# Side-chain changes at a nanobody interface with an aldolase

The target was an aldolase from Hyphomicrobiales, possibly a single domain of that protein. Its site was mostly helical, with adjoining loop residues, and the binder was a 115-residue nanobody.

Target sequence: MSTFDKREDTFEKTFVHEEELQFRAEARRNKLLGLWAAEKLGKSPEQARIYANDLVAAETAANASQIVLERVIKDFQAAGVDQSEHQVRRMMDELLATATAEIKAGK

Starting nanobody: EVQLVESGGGLVQTGDSLRLSCAASGSTSGILIMAWFRQAPGKQRELVARVAIGGSTKYADFAKVRFTISRDTAKQTVYLQMSSLRPEDTAVYYCAVINDDILYWGQGTQVTVSS

In silico complex, binder last:
Amino acid sequence: MSTFDKREDTFEKTFVHEEELQFRAEARRNKLLGLWAAEKLGKSPEQARIYANDLVAAETAANASQIVLERVIKDFQAAGVDQSEHQVRRMMDELLATATAEIKAGK
Amino acid sequence: EVQLVESGGGLVQTGDSLRLSCAASGSTSGILIMAWFRQAPGKQRELVARVAIGGSTKYADFAKVRFTISRDTAKQTVYLQMSSLRPEDTAVYYCAVINDDILYWGQGTQVTVSS
């Protein structure tokens, strides 16, 4: 349990255990990535949610981000989507930061 | 909404084996990852192992040799087979699931390993 020595008006720290944070953030990052990729692939909202869930479930023990990256790149190449591997990697990094911030804010 | 119920904890001796079960009920069609965490007295909750719906697994270093996670998809149940138990494995063991991107927890089951 985190100890709070002082509390200011708007100051409230939400402490999340490191491993719980990592577990949640990676899952959310993959969901957000899947929704972004599905939009580029022209999927309907329902199809986008299915695609995103498949990415969340694709996680492996050692190379989870690499497996997810390779799947998105394969799908983009097959569909002729103009997104490079570098662009997808950058999006993954950005979305991990977004997911982490959301979780720390209680979202 | 998902409800998780752990079972199988108890008091055992060093060297014993124990199998934990966690049954998921409710709206379980969206479960993508199932996991076990544990929390020893005075310590932070830590990942023990996880299994994705596709069958891939990941273990914490302390669990790789002695523990095995598995699932029964028909019953929406995840298991943790623990062998060669040691006093340092004493903890409350929690079931966790990712349903879409939402994390759900069980209430935990106590495992106590005596010398």
């Amino acid at each position: 349990m985190s100890t709070f020595d002082k509390r200011e008006d708007t100051f409230e720290k939400t402490f999340v255990h490191e491993e719980e944070l990592q577990f949640r953030a990676e899952a959310r990052r993959n969901k957000l990535l899947g929704l972004w990729a599905a939009e580029k692939l022209g999927k309907s909202p329902e199809q986008a949610r299915i695609y995103a869930n498949d990415l969340v479930a694709a996680e492996t023990a050692a190379n989870a981000s690499q497996i997810v990256l390779e799947r998105v790149i394969k799908d983009f190449q097959a569909a002729g989507v103009d997104q490079s591997e570098h662009q997808v990697r950058r999006m993954m990094d950005e979305l991990l930061a977004t997911a982490t911030a959301e979780i720390k804010a209680g979202k | 909404e998902v409800q998780l119920v752990e079972s199988g904890g108890g008091l055992v001796q060093t060297g014993d084996s124990l199998r934990l079960s966690c049954a998921a009920s409710g709206s379980t069609s969206g479960i993508l990852i199932m996991a076990w965490f544990r929390q020893a007295p005075g310590k932070q909750r830590e990942l023990v192992a996880r299994v994705a719906i596709g069958g891939s697994t990941k273990y914490a270093d302390f669990a790789k040799v002695r523990f095995t996670i598995s699932r029964d998809t028909a019953k929406q149940t995840v298991y943790l087979q623990m062998s060669s138990l040691r006093p340092e494995d004493t903890a409350v063991y929690y079931c966790a699931v990712i349903n879409d991107d939402i994390l759900y927890w069980g209430q935990g089951t106590q495992v106590t390993v005596s010398s």

Numbering ran sequentially along each chain, not by an antibody scheme. All structures and binding changes were computed predictions, not measurements. Each candidate was made from, and compared with, the parent sequence, meaning the best design up to that point.

## CDR1 and CDR3 against the helices

The first candidate was L32E+L103G. Binder Leu32, in CDR1, had rested on target Asn53 and Val56, and Leu103, in CDR3, on target Glu20, Phe23 and Arg24. This variant probably bound far worse, according to the prediction. No reliable complex emerged. Both mutations removed hydrophobic surface, so either could have been responsible.

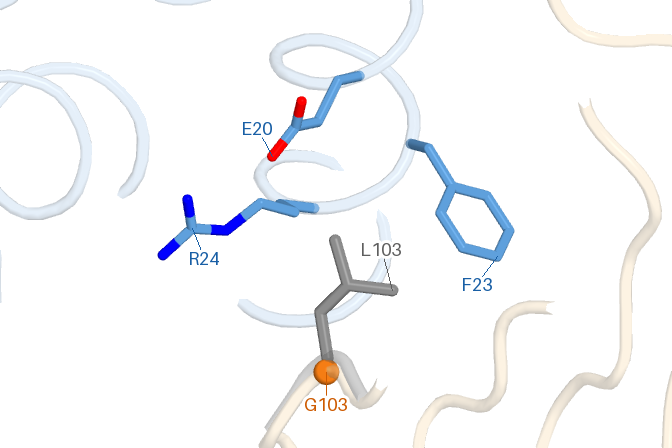
L103G laid onto the parent's pose beside target Glu20, Phe23 and Arg24, with the old side chain gray, the new one orange and target residues blue. Throughout, dashed lines are the polar contacts of just the one model drawn; some don't hold up in repeat predictions, and the text doesn't count them.

Binder Asp100, in CDR3, had only grazed target Lys31, Asn53 and Val56. With D100Y in place, predicted binding was plausibly worse. The nanobody could not be placed with confidence. A bulky neutral ring may have suited the lysine's surroundings less well than a small acid.

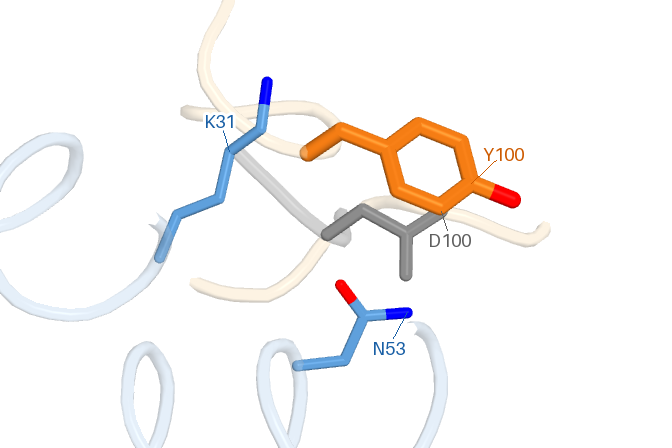
D100Y near target Lys31 and Asn53.

A35W+L103K changed two binder residues lying against target Phe23: Ala35 in CDR1 and Leu103. The prediction placed it far below the parent sequence. The binding geometry was uncertain. Tryptophan may have crowded the ring, or lysine may have been unfavorable beside target Arg24.

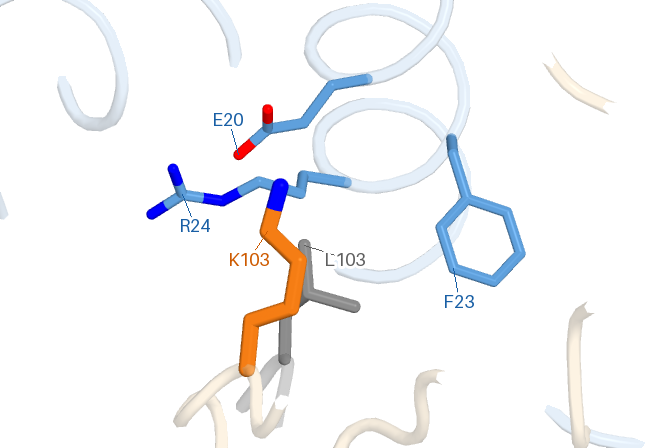
L103K laid onto the parent's pose beside target Glu20, Phe23 and Arg24.

## CDR2 and the region around target Thr60

K58R altered a CDR2 lysine that had made only a glancing contact with target Ala61. It was predicted to make the nanobody a stronger binder, and was carried forward. Arg58 lay against target Thr60, and their backbones formed a hydrogen bond. The broad, flat guanidinium group may have helped seat this segment.

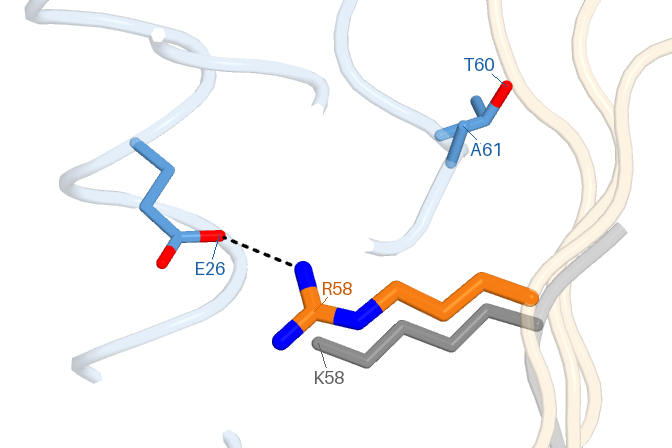
K58R with target Glu26, Thr60 and Ala61.

In A52G+L103F, the CDR2 alanine had touched target Ala57 and Thr60, while Leu103 still covered target Glu20, Phe23 and Arg24. Introducing the pair improved predicted binding, and both were retained. The Gly52 backbone hydrogen-bonded to target Thr60, and Phe103 kept the leucine's partners. Losing a methyl group may have allowed a closer approach, and a ring may have fitted Phe23 better, but the effects were not separated.

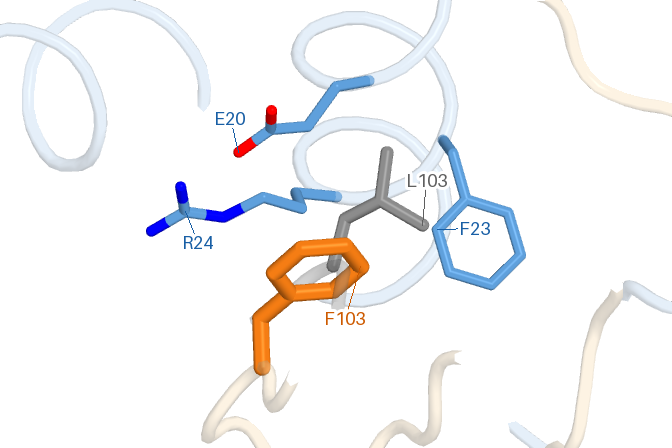
L103F against target Glu20, Phe23 and Arg24.

Binder Ser56 had contacted target Ala61 and made a backbone hydrogen bond to Thr60. The S56P variant probably bound about equally in the prediction, and was not adopted. Proline leaned on target Thr60 without that bond, while binder Arg58 gained a salt bridge to target Glu26, perhaps in compensation.

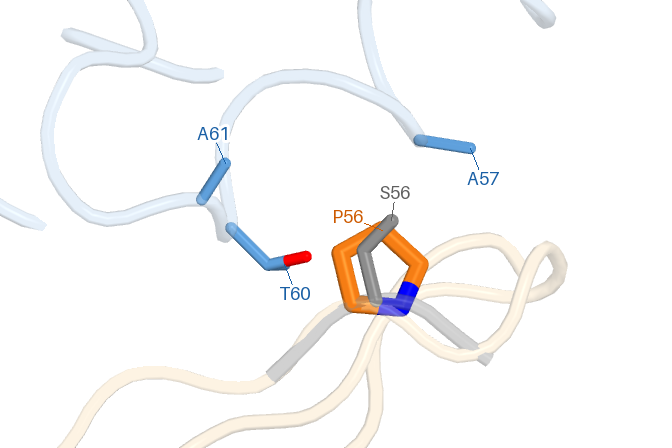
S56P beside target Ala57, Thr60 and Ala61.

G30D+R50S combined mutations in CDR1 and CDR2. Gly30 had lacked a stable partner, whereas Arg50 had lain on target Phe23 and Thr60 and formed salt bridges with Glu26 and Glu59. With both in place, modelled binding was plausibly better, and this became the parent sequence. Asp30 paired with target Arg49, Ser50 still touched Phe23, and binder Ile98 lost contact with target Ala27. Binder Arg58 took over the bridge to target Glu26, suggesting that the two arginines had competed for one acidic patch.

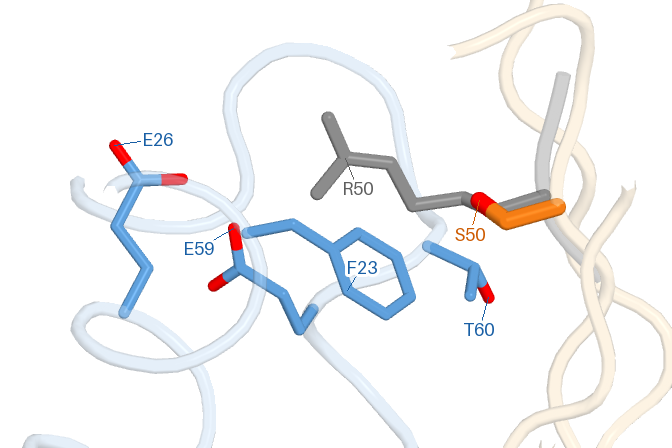
R50S with target Phe23, Glu26, Glu59 and Thr60.

G54N added a side chain at a CDR2 position with no persistent target contact. Its predicted binding was level with the parent sequence, which stayed unchanged. Asn54 merely brushed target Ala57, Ala58 and Thr60, probably too lightly to matter.

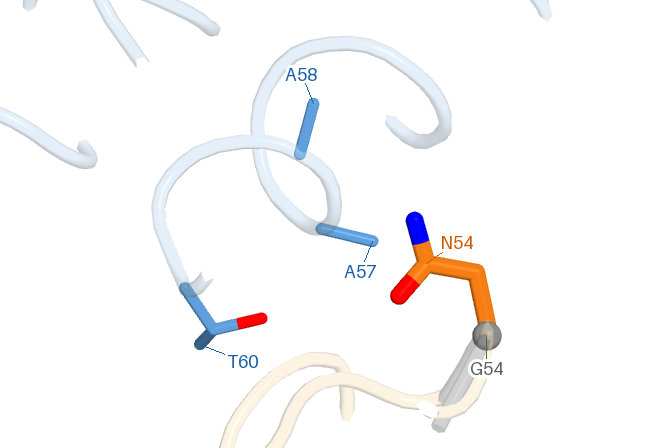
G54N near target Ala57, Ala58 and Thr60.

## The residues surrounding target Phe23

I98S shortened a CDR3 side chain that had rested on target Phe23. The mutation was predicted to strengthen binding, and was kept. Ser98 had no lasting contact, but binder Arg45 gained a salt bridge to target Glu20, Ser50 reached target Thr60, and binder Thr57 formed a backbone-to-backbone hydrogen bond with that threonine. The binder's Ala35 contact with Phe23 and its Arg58 bridge to Glu26 disappeared. Removing bulk may have let the whole nanobody settle differently.

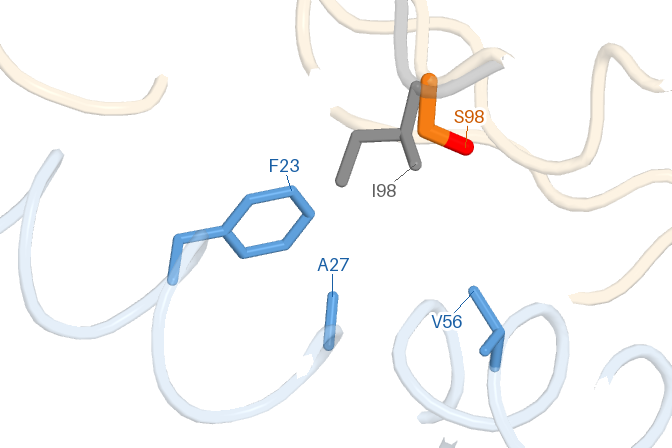
I98S near target Phe23, Ala27 and Val56.

By then, binder Arg58 touched target Phe23, Thr60, Ala61 and Ala62, formed a salt bridge with Glu59, and hydrogen-bonded to the backbones of Glu59 and Thr60. R58Y+D101Q replaced it along with CDR3 Asp101, which had lain against target Arg28 and Lys31 and paired with the former. Introducing both brought a steep decline in predicted binding. No dependable pose was found, possibly because neither neutral replacement could sustain a salt bridge.

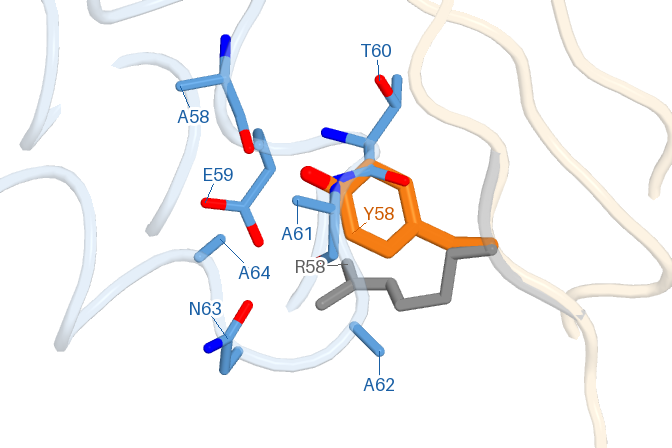
R58Y laid onto the parent's pose beside target residues Ala58 to Ala64.

I102F+F103L moved the aromatic ring one place along CDR3. Ile102 had scarcely reached target Arg28, while Phe103 had covered target Phe23, Arg24 and Ala27. This variant probably bound far worse in the model. Its placement was unresolved. Leucine had been tolerated at 103 in the starting design, so the new ring at 102 or the changed surroundings may have contributed.

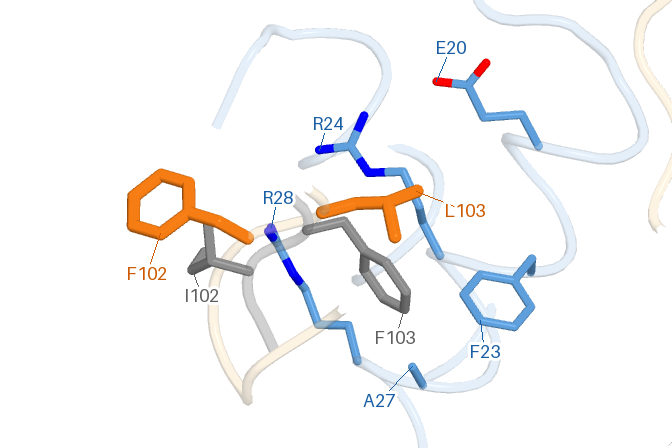
I102F+F103L with target Glu20, Phe23, Arg24, Ala27 and Arg28.

R58K+F103A changed both the binder arginine spanning target Glu59 to Ala62 and the ring beside target Phe23. With these in place, binding was expected to be much weaker. The prediction yielded no convincing complex. Lysine kept the charge but offered fewer hydrogen-bonding groups, and alanine removed most of a hydrophobic contact, so either might account for the result.

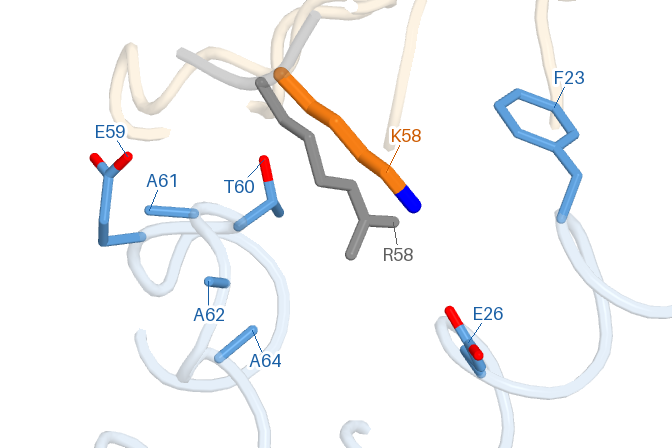
R58K with target Phe23, Glu26, Glu59, Thr60, Ala61, Ala62 and Ala64.

R58M altered the same arginine, with its bonds to target Glu59 and Thr60, on its own. The prediction put it far below the parent sequence. Met58 retained only the Phe23 contact. Further away, binder Asp30 lost target Arg49, Gln44 lost the target Glu18 backbone, and Arg45 no longer rested on target His17. Arginine's polar head therefore appeared to help position the entire binder.

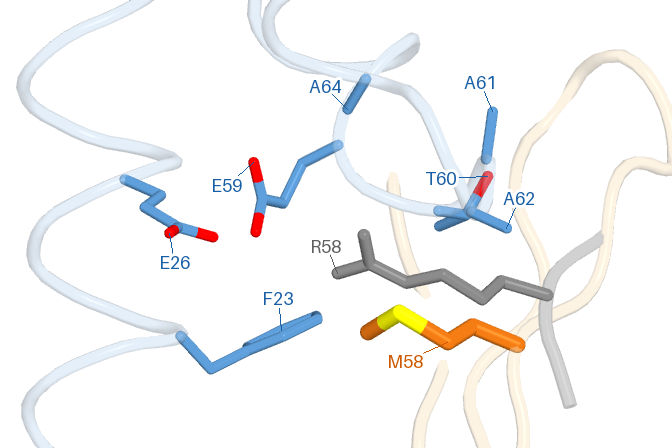
R58M with target Phe23, Glu26, Glu59, Thr60, Ala61, Ala62 and Ala64.

I33G removed a CDR1 side chain that had spanned target Phe23, Val56 and Thr60. It rendered the nanobody a much weaker binder in the prediction. No trustworthy arrangement remained. Glycine probably left a hydrophobic gap between the two stretches of the site, and may also have loosened the loop.

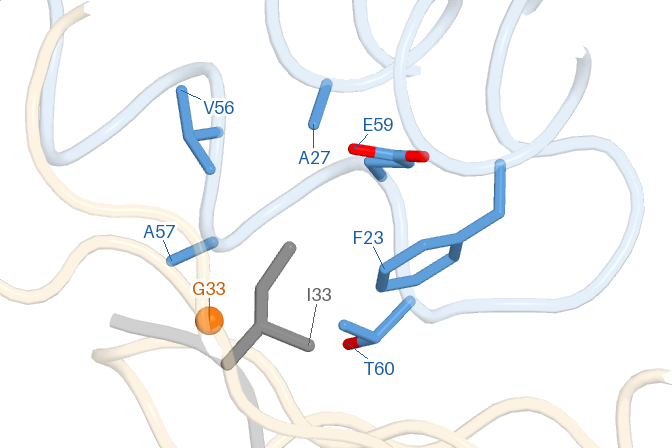
I33G among target Phe23, Ala27, Val56, Ala57, Glu59 and Thr60.

## The CDR1 edge and the CDR2 face

Binder Asp30 had formed a salt bridge with target Arg49. Introducing D30P produced no appreciable shift in predicted binding, and aspartate was retained. Proline made no consistent contact, which suggested that this bridge contributed little.

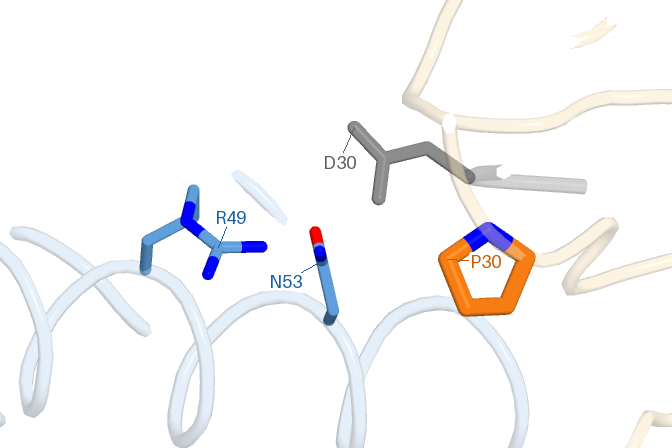
D30P near target Arg49 and Asn53.

S50R restored the original arginine where binder Ser50 had nestled against target Phe23 and Thr60. This variant probably bound far worse, by the same computation. Its pose could not be established. Arginine had been accommodated earlier, but the rearranged interface, with binder Arg58 on target Glu59, may have left it no room. Together with D30P, this pointed to R50S as the likelier source of the earlier gain.

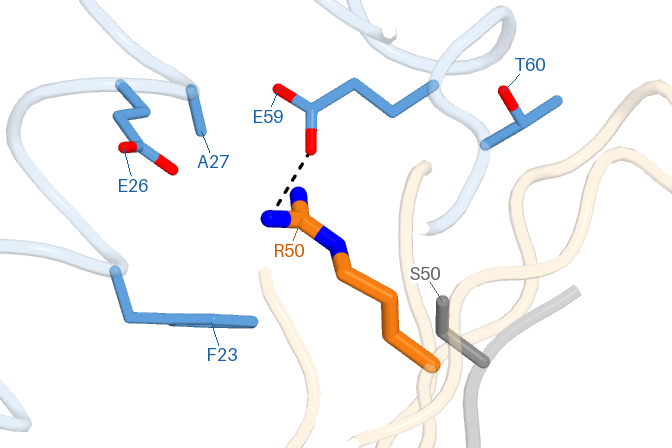
S50R with target Phe23, Glu26, Ala27, Glu59 and Thr60.

In L32Y+I102R, binder Leu32 had lain on target Asn53 and Val56, and Ile102 had just reached target Arg28. With the pair in place, modelled binding was plausibly far worse. Tyr32 hydrogen-bonded to target Arg49 and Asn53 but left Val56. Arg102 found no stable partner, although binder Asp101 gained a backbone hydrogen bond to target Arg28. Framework Gln44 and Arg45 lost contacts with target Glu18 and His17, so the new bonds may have come at the cost of the overall fit.

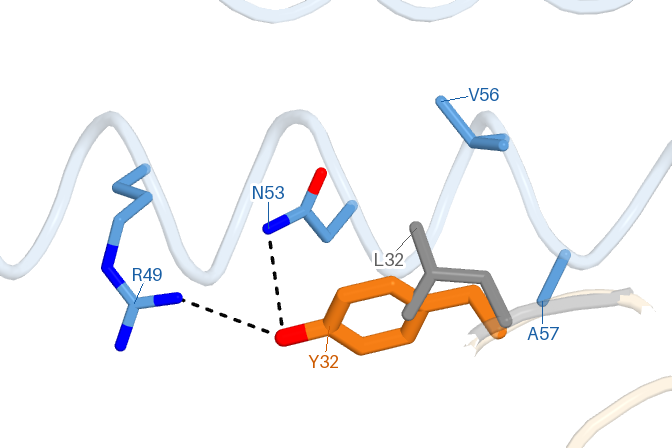
L32Y with target Arg49, Asn53, Val56 and Ala57.

S56Y+R58Y put two rings into CDR2, where Ser56 had hydrogen-bonded to target Thr60 and touched Ala61, and Arg58 had held target Glu59 and its neighbors. Predicted binding fell far below that of the parent sequence. No confident docking resulted. Loss of the arginine could have sufficed, as R58M suggested, leaving the effect of Tyr56 unknown.

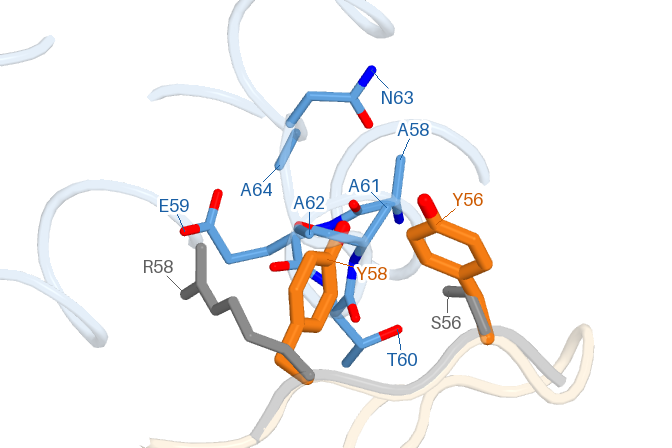
R58Y, from S56Y+R58Y, laid onto the parent's pose beside target residues Ala58 to Ala64.

I53L exchanged isomers at a CDR2 position that had only skimmed target Ala57. It left predicted binding essentially unchanged, and was not adopted. Leucine made the same slight contact, and the loss of binder Thr57's backbone bond to target Thr60 carried no evident penalty.

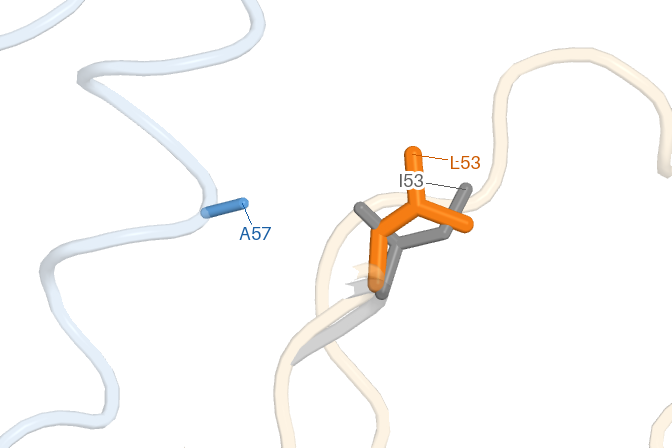
I53L beside target Ala57.

## The interface as a whole

The best design was G30D+R50S+A52G+K58R+I98S+L103F. It had a confidently modelled interface and was predicted to bind far better than the starting nanobody.

Final sequence: EVQLVESGGGLVQTGDSLRLSCAASGSTSDILIMAWFRQAPGKQRELVASVGIGGSTRYADFAKVRFTISRDTAKQTVYLQMSSLRPEDTAVYYCAVSNDDIFYWGQGTQVTVSS

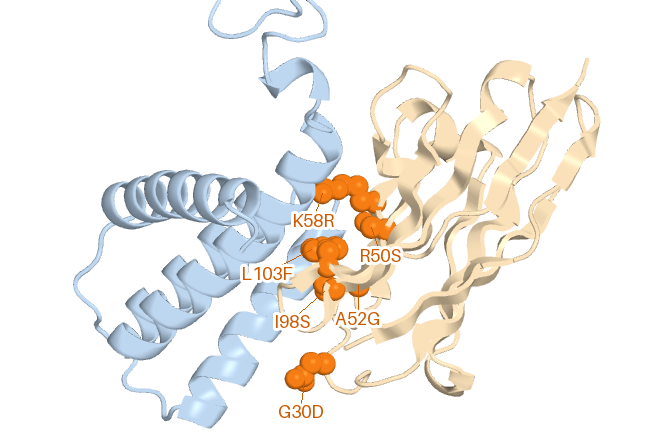
The final complex, with the target pale blue, the binder pale orange and side chains that differ from the start as orange spheres.

The predictions favored a binder that surrounded target Phe23 with hydrophobic side chains, namely Ile33, Phe37, Leu47 and Phe103, and hydrogen-bonded to target Thr60 through CDR2. The clearest requirements were arginine at binder position 58, facing target Glu59, and a side chain such as isoleucine at 33. Small residues were favored at 50 and 98, and glycine at 52 and phenylalanine at 103 were favored as a pair.

Around this center, the preferred design kept Leu32 on target Val56, acids at 100 and 101 facing target Lys31 and Arg28, and framework Gln44 and Arg45 along target His17 to Glu20. Binder positions 30, 53, 54 and 56 each tolerated a substitution without predicted gain. The predictions argued against replacing Arg58, emptying position 33, restoring arginine at 50 or putting tyrosine at 100 and, less certainly because only paired mutations tested it, against a tiny or charged residue at 103.